# Editing a minibinder against cob(I)yrinic acid a,c-diamide adenosyltransferase

The target is cob(I)yrinic acid a,c-diamide adenosyltransferase from the Microgenomates group.

Target sequence: MKQGLVCVFTGDGKGKTSAALGVAVRAASNGMKVSWVSWYKEKKWPISEMNLKLKNLKMYWLGEGFYKLPTDHATPTEHKHAAAAALKMAEKLLGKVDVLVLDEVNNAVKDKLIDLNYLIKLIGKRGKTHLILTGRGASRRVLEGADLVTEMKKIKHPFDKGIKAVKGLDY

Starting binder: NELLDSDGDEPVEVSKRIFERLREFFIDEDPDEKEENGEKMTEEEAEKEAMELLKDAAQYIYPGRKVKIRIVN

Predicted complex (target, then binder):
């Protein structure tokens, strides 16, 4: 049985989550079983894809919100617990789905909310499950083990000109 | 855990918020994805799954400790 691919969308430019959403929707539309596990994000701070309903797509919003930002209402321990729960949910889903998206997982490693060595072992245990990892600053070790890496380079961004995020395009 | 068997006395306190969120995810699972019977998980089954996941997560955070979960407000 073929081992699942490891795909990484990283970089400082916009498009990482959107690329993963496109793959997830395509896979689900093809009848593949897709699960999406997000770090940081929670339904209390809604984003447009939380309204997405597809038969073969299940999304787990297990974050505690904005980490170390003015809007952060969670304790450090609550953030750590949420990140670990998301990691364990991802581990539970391996082998049960065709595609598993680990949204913002690269950020969670960078923020030291989850352990890099553990993530590398989890990737190695994927079996037939295809993995898609998103987030800034993906570790070199993650990139070296990946089959596909796309680095989103920021060339021009509306934020640099003071243009606010647009619902439906950015969240 | 009894005093006779316990190595790490304090339970790991986990917010009710994250427990309820996990429980809801397990209850809201699509029945078609469970080939065995096609039925949704019961509340009791979902609570068990949520507690097991939280125990695994706590064990990840605190390796080498005997973990017991306490849900707190």
């Amino acid at each position: 049985m073929k081992q699942g691919l490891v795909c990484v969308f990283t970089g400082d430019g916009k498009g990482k989550t959107s690329a993963a959403l496109g793959v997830a929707v395509r896979a689900a539309s093809n009848g593949m079983k897709v699960s999406w596990v997000s770090w940081y994000k929670e339904k209390k701070w809604p984003i447009s894809e939380m309204n997405l309903k597809l038969k073969n797509l299940k999304m787990y919003w297990l974050g505690e919100g904005f980490y170390k930002l003015p809007t952060d209402h969670a304790t450090p321990t609550e953030h750590k617990h949420a990140a670990a729960a998301a990691l364990k949910m991802a581990e539970k889903l391996l082998g049960k789905v065709d595609v598993l998206v680990l949204d913002e997982v690269n950020n969670a490693v960078k923020d030291k909310l989850i352990d890099l060595n553990y993530l590398i072992k989890l990737i190695g245990k994927r079996g037939k499950t295809h993995l898609i990892l998103t987030g800034r600053g993906a570790s070199r070790r993650v990139l070296e083990g990946a089959d596909l890496v796309t680095e989103m380079k920021k060339i021009k961004h509306p934020f640099d000109k003071g243009i606010k995020a647009v619902k439906g395009l950015d969240y | 855990n009894e005093l006779l068997d316990s190595d790490g006395d304090e339970p790991v306190e986990v917010s009710k918020r994250i427990f309820e969120r996990l429980r809801e995810f397990f209850i809201d699972e699509d029945p078609d994805e469970k080939e065995e019977n096609g039925e949704k998980m019961t509340e009791e089954e979902a609570e068990k799954e949520a507690m097991e996941l939280l125990k695994d997560a706590a064990q990840y955070i605190y390796p080498g400790r005997k973990v017991k979960i306490r849900i707190v407000n």

All structures and changes in binding below come from computer predictions, not from measurement.

## 1. Val14Asn + Leu53Asp

With Val14Asn + Leu53Asp, predicted affinity falls. Binder position 14, on the first strand, only grazes the target with either side chain. Leu53, on the binder's second helix, packs against target Ala85, Lys88 and Met89. Aspartate keeps the Lys88 contact and forms a salt bridge with target Lys92, but gives up the alanine and methionine. The new charge pair probably cannot repay that lost nonpolar packing, though neither edit is tested alone. The starting design remains the running best.

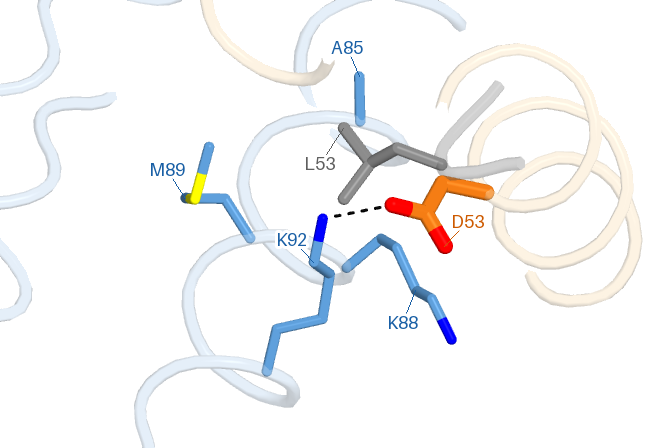
Leu53Asp beside target Ala85, Lys88, Met89 and Lys92, with the old side chain gray, the new one orange and target residues blue. Each close-up shows one of several predicted models, with close polar atoms joined by dashes; the text counts only contacts that most of the models share.

## 2. Glu13Gln + Leu53Glu

Glu13Gln + Leu53Glu is predicted to be severely damaging and is dropped. The mutant has no reliable placement on the target, so its contacts cannot be read. Binder Glu13 merely brushes target His81, whereas position 53 again brings a carboxylate to a largely nonpolar patch, making it the likelier culprit.

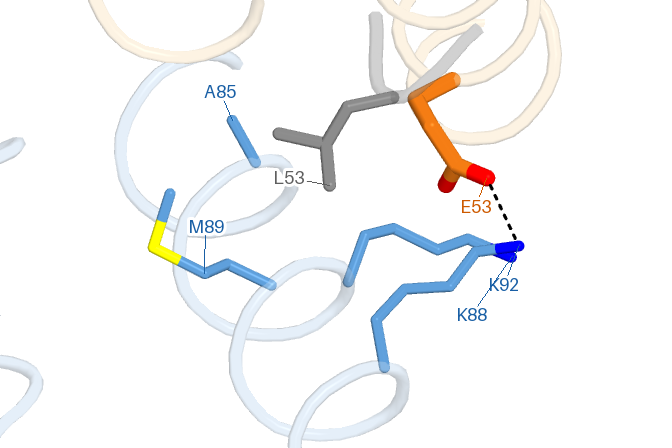
Leu53Glu with target Ala85, Lys88, Met89 and Lys92.

## 3. Asp32Glu + Tyr62Leu

Asp32Glu + Tyr62Leu leaves predicted binding essentially unchanged. The original loop residues only skim target Lys55 and His81, respectively, and neither replacement makes a lasting contact. The binder shifts, with its Phe25 trading target Trp61 for Met89 and Leu93, to no net benefit. Neither edit is kept.

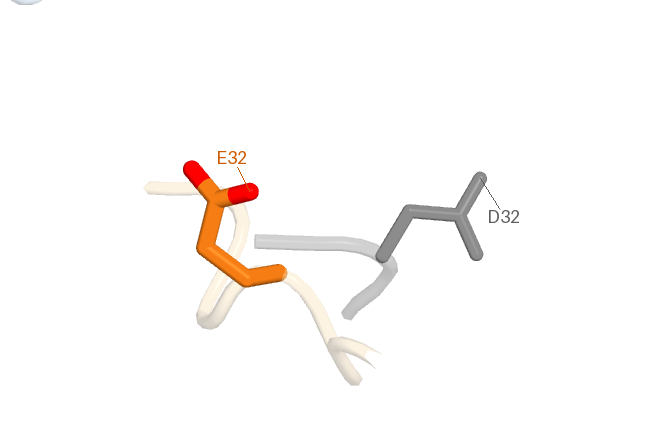
Asp32Glu, with the old binder laid onto the new pose and no target residue near enough to draw.

## 4. Arg21Tyr + Asp56Lys

After Arg21Tyr + Asp56Lys, the modelled interface deteriorates sharply, and the mutant is discarded. No trustworthy pose emerges. In the running best, Arg21 on the binder's first helix pairs with target Glu42, packs on Leu62 and hydrogen-bonds to the Gly63 backbone, while Asp56 on the second helix rests against target Lys88. Tyrosine cannot form the salt bridge, and the new lysine could repel Lys88. Either or both may be responsible.

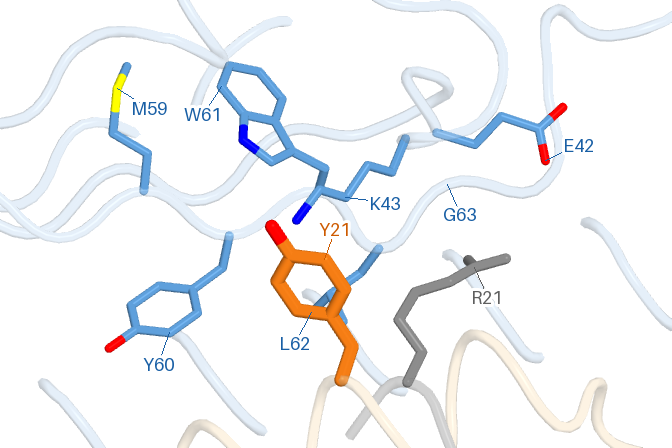
Arg21Tyr among target Glu42, Lys43 and Met59 through Gly63.

## 5. Glu13Lys + Arg21Lys

Glu13Lys + Arg21Lys is predicted to be tolerated, without a gain that would carry it forward. Binder Lys13 stays peripheral. Lys21 still packs on target Leu62, but loses the bonds to Glu42 and Gly63 and approaches the like-charged Lys43. As the pose shifts, binder Arg17 takes over the Glu42 salt bridge, which may compensate.

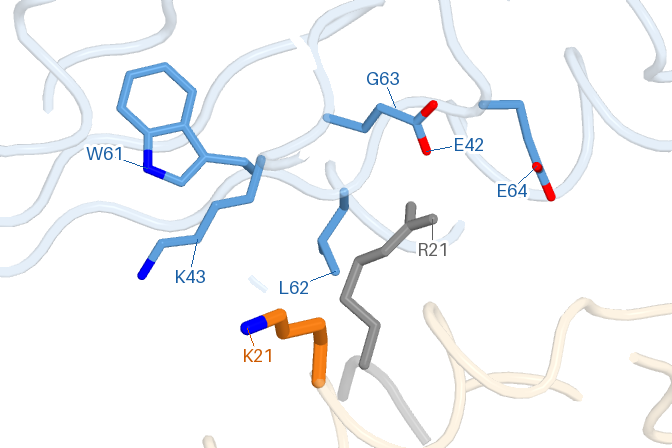
Arg21Lys near target Glu42, Lys43 and Trp61 through Glu64.

## 6. Glu13Asp + Arg17Lys

Glu13Asp + Arg17Lys makes no appreciable difference to predicted affinity and is set aside. Binder position 13 still only brushes target His81. On the first helix, Arg17 forms salt bridges with target Glu64 and Glu78, and lysine pairs with Glu42 and Glu64 instead. This acidic cluster appears to offer partners to either flexible, positive side chain.

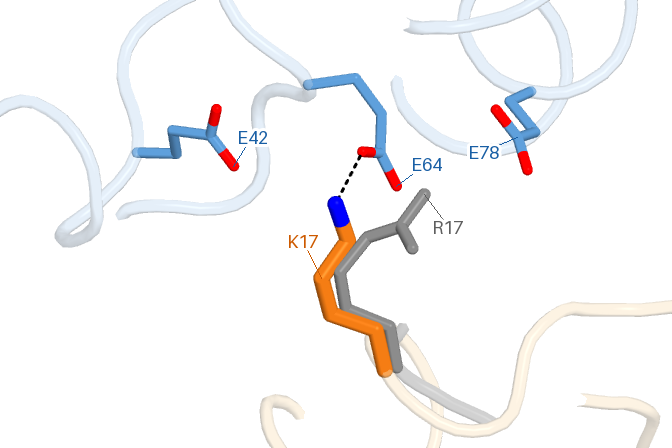
Arg17Lys with target Glu42, Glu64 and Glu78.

## 7. Phe25Met

Phe25Met is expected neither to help nor to hurt, so the running best stands. Phe25, on the binder's first helix, lies against target Tyr60, Trp61 and Leu62, with a backbone hydrogen bond to Lys58. Methionine, also nonpolar, retains the Tyr60 and Leu62 packing. New salt bridges from binder Arg21 to target Glu64 and binder Asp28 to target Lys43 may offset the rest.

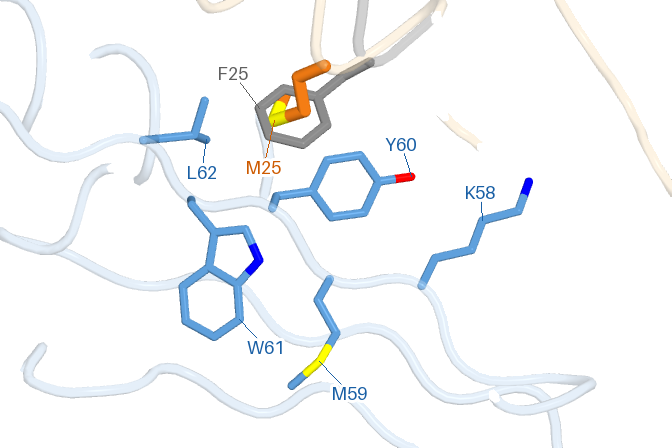
Phe25Met along target Lys58 through Leu62.

## 8. Glu13Trp

With Glu13Trp, predicted binding holds steady, and the edit is not adopted. The binder's strand gains a backbone hydrogen bond to target His81, an interaction that needs no indole ring. The pose also moves, costing binder Arg21 its bonds to target Glu42 and Gly63. Gains and losses seem to cancel.

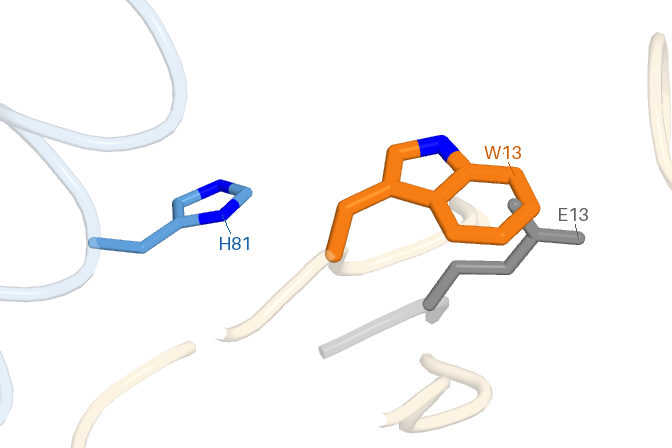
Glu13Trp beside target His81.

## 9. Arg17Leu + Phe25Gly

Arg17Leu + Phe25Gly is predicted to be tolerated, with no advantage over the running best. Binder Leu17 loses both of the arginine's salt bridges and only skims target Lys44. Gly25 keeps the backbone bond to target Lys58 but has no side chain to pack. A few contacts appear elsewhere, including a salt bridge from binder Asp32 to target Lys55, yet they hardly explain why such losses cost nothing. Neither original side chain appears essential in this background.

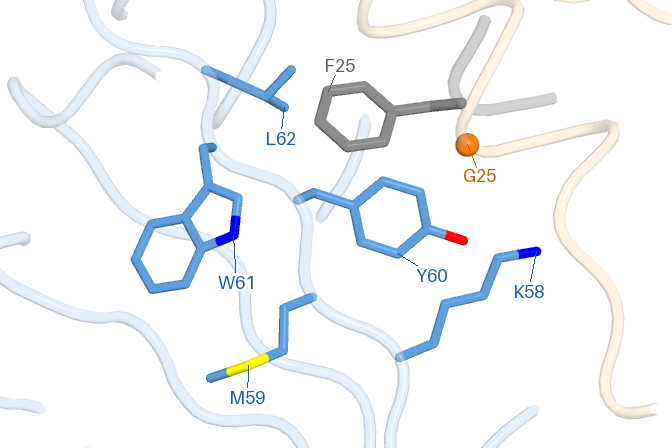
Phe25Gly along target Lys58 through Leu62.

## 10. Asp30Asn

Asp30Asn leaves the modelled interface about as good as before and is not retained. Neither side chain at this binder loop position holds a contact with the target, which probably explains why removing the charge matters little. Contacts elsewhere rearrange without net effect.

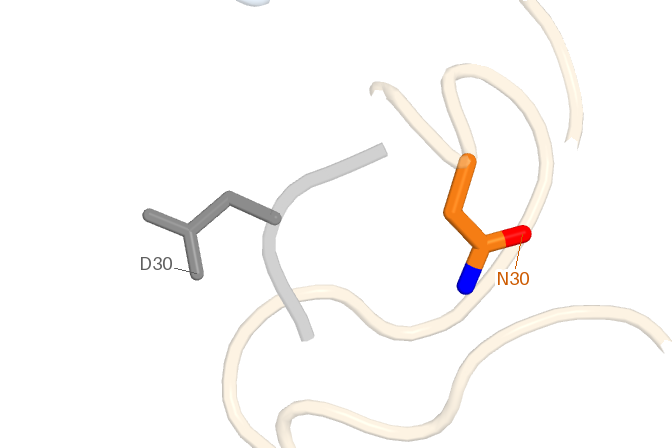
Asp30Asn, with the old binder laid onto the new pose and no target residue within drawing distance.

## 11. Ile18Leu

With Ile18Leu, predicted affinity rises, and this mutant becomes the running best. Ile18, on the binder's first helix, packs on target Ala82, while leucine reaches His81 as well. Leucine branches farther from the backbone and generally suits helices better, so it plausibly fits this surface more closely. Nearby, binder Arg17 gains a salt bridge with target Glu42. Binder Arg21 gives up packing on target Leu62 but adds bonds to Glu64 and the Trp61 backbone.

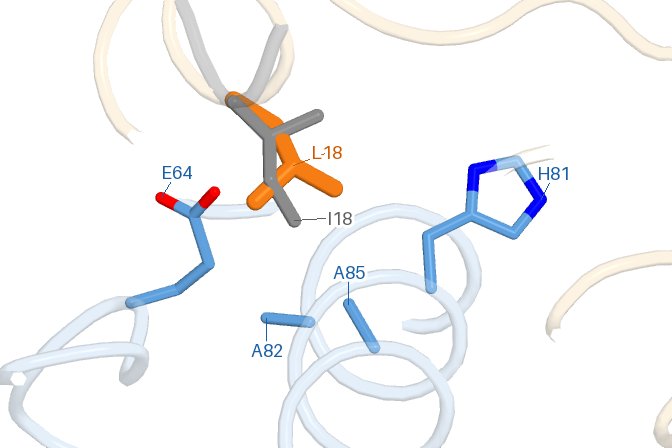
Ile18Leu with target Glu64, His81, Ala82 and Ala85.

## 12. Lys34Gln

Lys34Gln, made on the Leu18 design, leaves predicted binding unchanged and is passed over. This binder loop position has no persistent target contact before or after, so its charge seems to matter little.

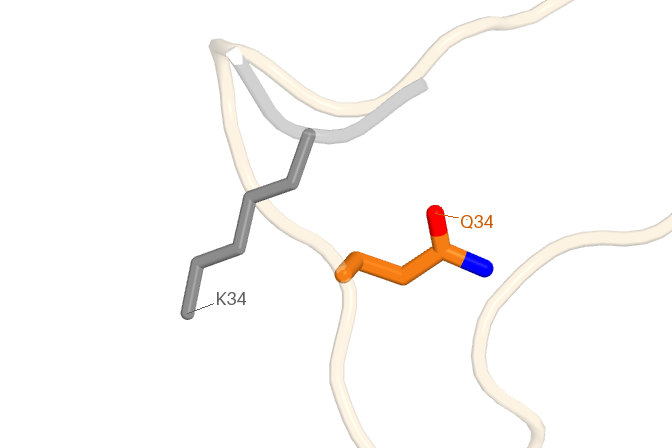
Lys34Gln, with the old binder laid onto the new pose and no target residue close enough to show.

## 13. Phe25Tyr + Glu29Met

Phe25Tyr + Glu29Met is predicted to be advantageous, and both edits join Leu18 in the running best. Binder Tyr25 keeps the packing on target Tyr60 and Leu62 and replaces packing on Trp61 with a hydrogen bond to its backbone, a bond that binder Arg21 loses. In the following loop, Glu29 only grazes target Lys58, whereas methionine lays a nonpolar chain against Tyr60. Binder Asp30 now forms a salt bridge with Lys58. The combination seems to cover this target strand more fully, but the credit cannot be divided between the edits.

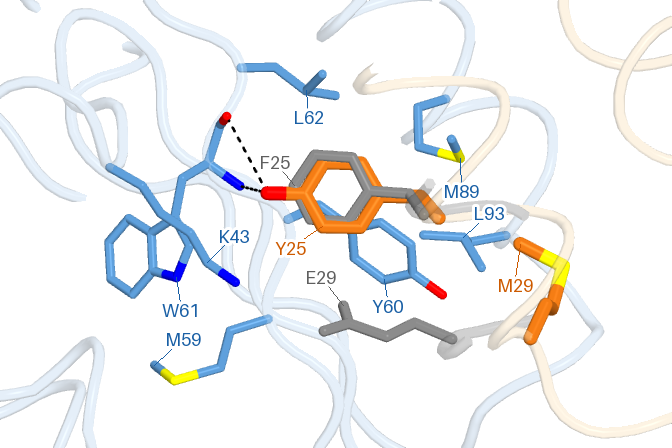
Phe25Tyr + Glu29Met with target Lys43, Met59 through Leu62, Met89 and Leu93.

## 14. Arg21Lys

Arg21Lys, this time alone, has no clear effect on predicted affinity, and arginine stays. Binder Lys21 preserves the salt bridge with target Glu42 and the hydrogen bond to the Gly63 backbone, and packs on Leu62. It lets go of target Glu64, which binder Arg17 picks up. Again the two basic positions appear to cover for each other.

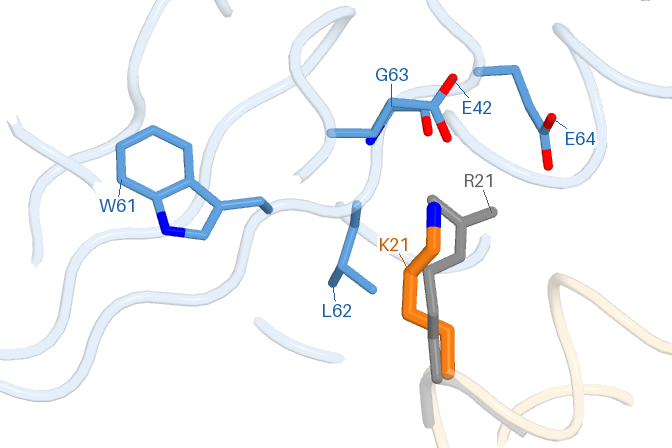
Arg21Lys near target Glu42 and Trp61 through Glu64.

## 15. Ser6Glu + Tyr25Gln

Under Ser6Glu + Tyr25Gln, predicted binding is reduced, and the running best is retained. Binder loop position 6 makes no stable target contact in either form. Gln25 keeps the Tyr60 packing and Trp61 backbone bond on the target but loses Leu62. Binder Leu18 and Phe26 also lose contact with target Ala85 and Lys92, respectively. Looser packing along the first helix may be the cause. However, the edits are not separated, and glycine's earlier tolerance argues against a strict need for a ring at position 25.

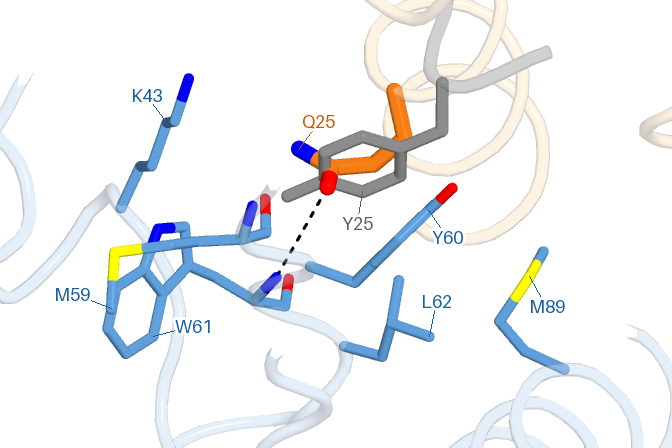
Tyr25Gln with target Lys43, Met59 through Leu62 and Met89.

## 16. Phe26Trp

Phe26Trp is expected to hurt and is not carried forward. Both rings, on the binder's first helix, pack against target Met89 and Lys92. The losses lie nearby, where binder Met29, Asp30 and Leu53 part from target Tyr60, Lys58 and Ala85, respectively. The larger indole probably displaces its neighbours without adding a partner of its own.

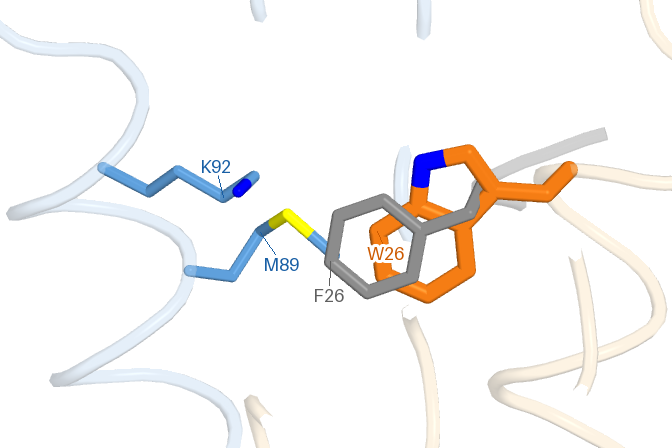
Phe26Trp against target Met89 and Lys92.

## 17. Ser15Pro

With Ser15Pro, the modelled interface deteriorates, so serine stays. Ser15, on the binder's first strand, lightly touches target Glu64, while proline packs on Glu78. Binder Glu13 loses its backbone bond to target His81, binder Arg17 switches from target Glu42 to Glu64 and Glu78, and binder Arg21 stops packing on Glu42. Proline restricts the backbone and lacks an amide hydrogen, so it may distort the approach to the first helix.

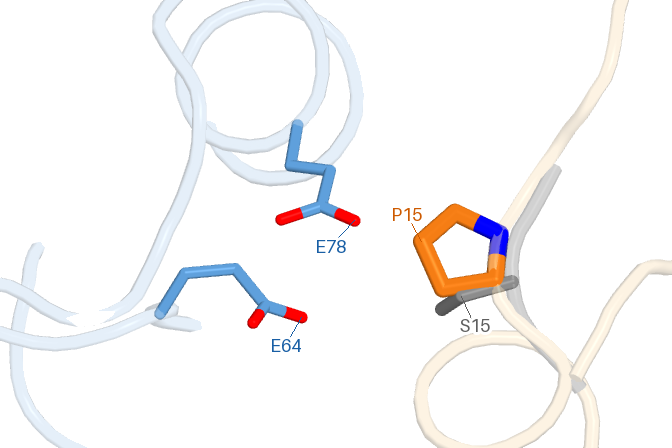
Ser15Pro between target Glu64 and Glu78.

## 18. Ser15Pro + Asp32Glu

For Ser15Pro + Asp32Glu, predicted affinity falls, and neither edit is kept. Binder Pro15 again packs on target Glu78, with the same losses at His81 and Glu42. Loop position 32 holds no target contact with either acid. Because proline alone gives a similar result, it probably accounts for the decline.

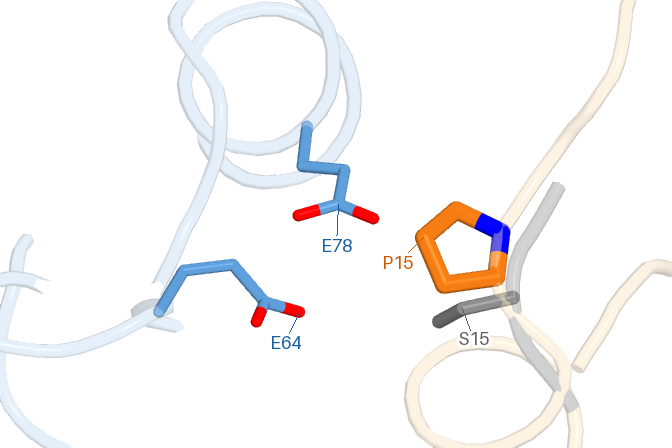
Ser15Pro in the double mutant, with target Glu64 and Glu78.

## What the predictions favor

The best design overall is mutant 13, carrying Ile18Leu + Phe25Tyr + Glu29Met. Its interface is confidently modelled, and its predicted binding is greatly improved over the start.

Final binder: NELLDSDGDEPVEVSKRLFERLREYFIDMDPDEKEENGEKMTEEEAEKEAMELLKDAAQYIYPGRKVKIRIVN

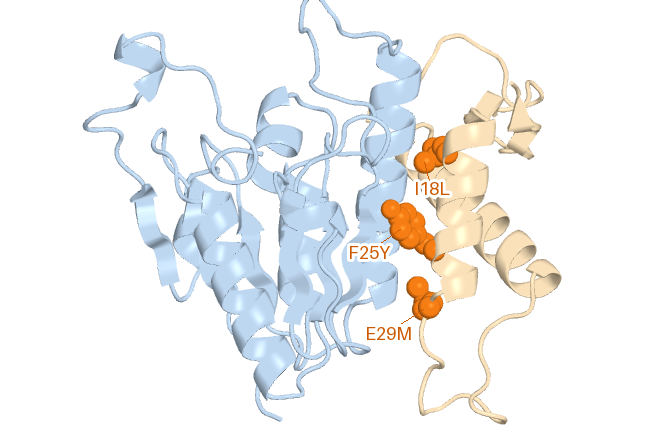
The final complex, with the target pale blue, the binder pale orange and the side chains that differ from the start as orange spheres.

The predictions favor well-fitted nonpolar side chains along the target helix spanning Lys80 to Lys92. Binder Leu18 covers target His81, Ala82 and Ala85, binder Phe26 meets Met89 and Lys92, and binder Leu53 sits on Ala85, Lys88 and Met89. Binder Ala57, Tyr60 and Ile61 extend this surface around target Ala84, although they are never varied.

Along target Tyr60 to Leu62, the favored combination is binder Tyr25 with Met29, supplying packing and a hydrogen bond to the target backbone, supported by binder Leu22. Charge pairs border this core. Binder positions 17 and 21 face target Glu42 and Glu64, where arginine and lysine both serve, and position 17 seems the less demanding. Binder Asp28 and Asp30 pair with target Lys58, and binder Glu49 with target Lys92. Binder positions 13, 32 and 34 appear permissive.

The predictions argue against proline at binder position 15 and tryptophan at 26. With less certainty, since each comes only alongside another edit, they also disfavor acids at 53, glutamine at 25, tyrosine at 21 and lysine at 56.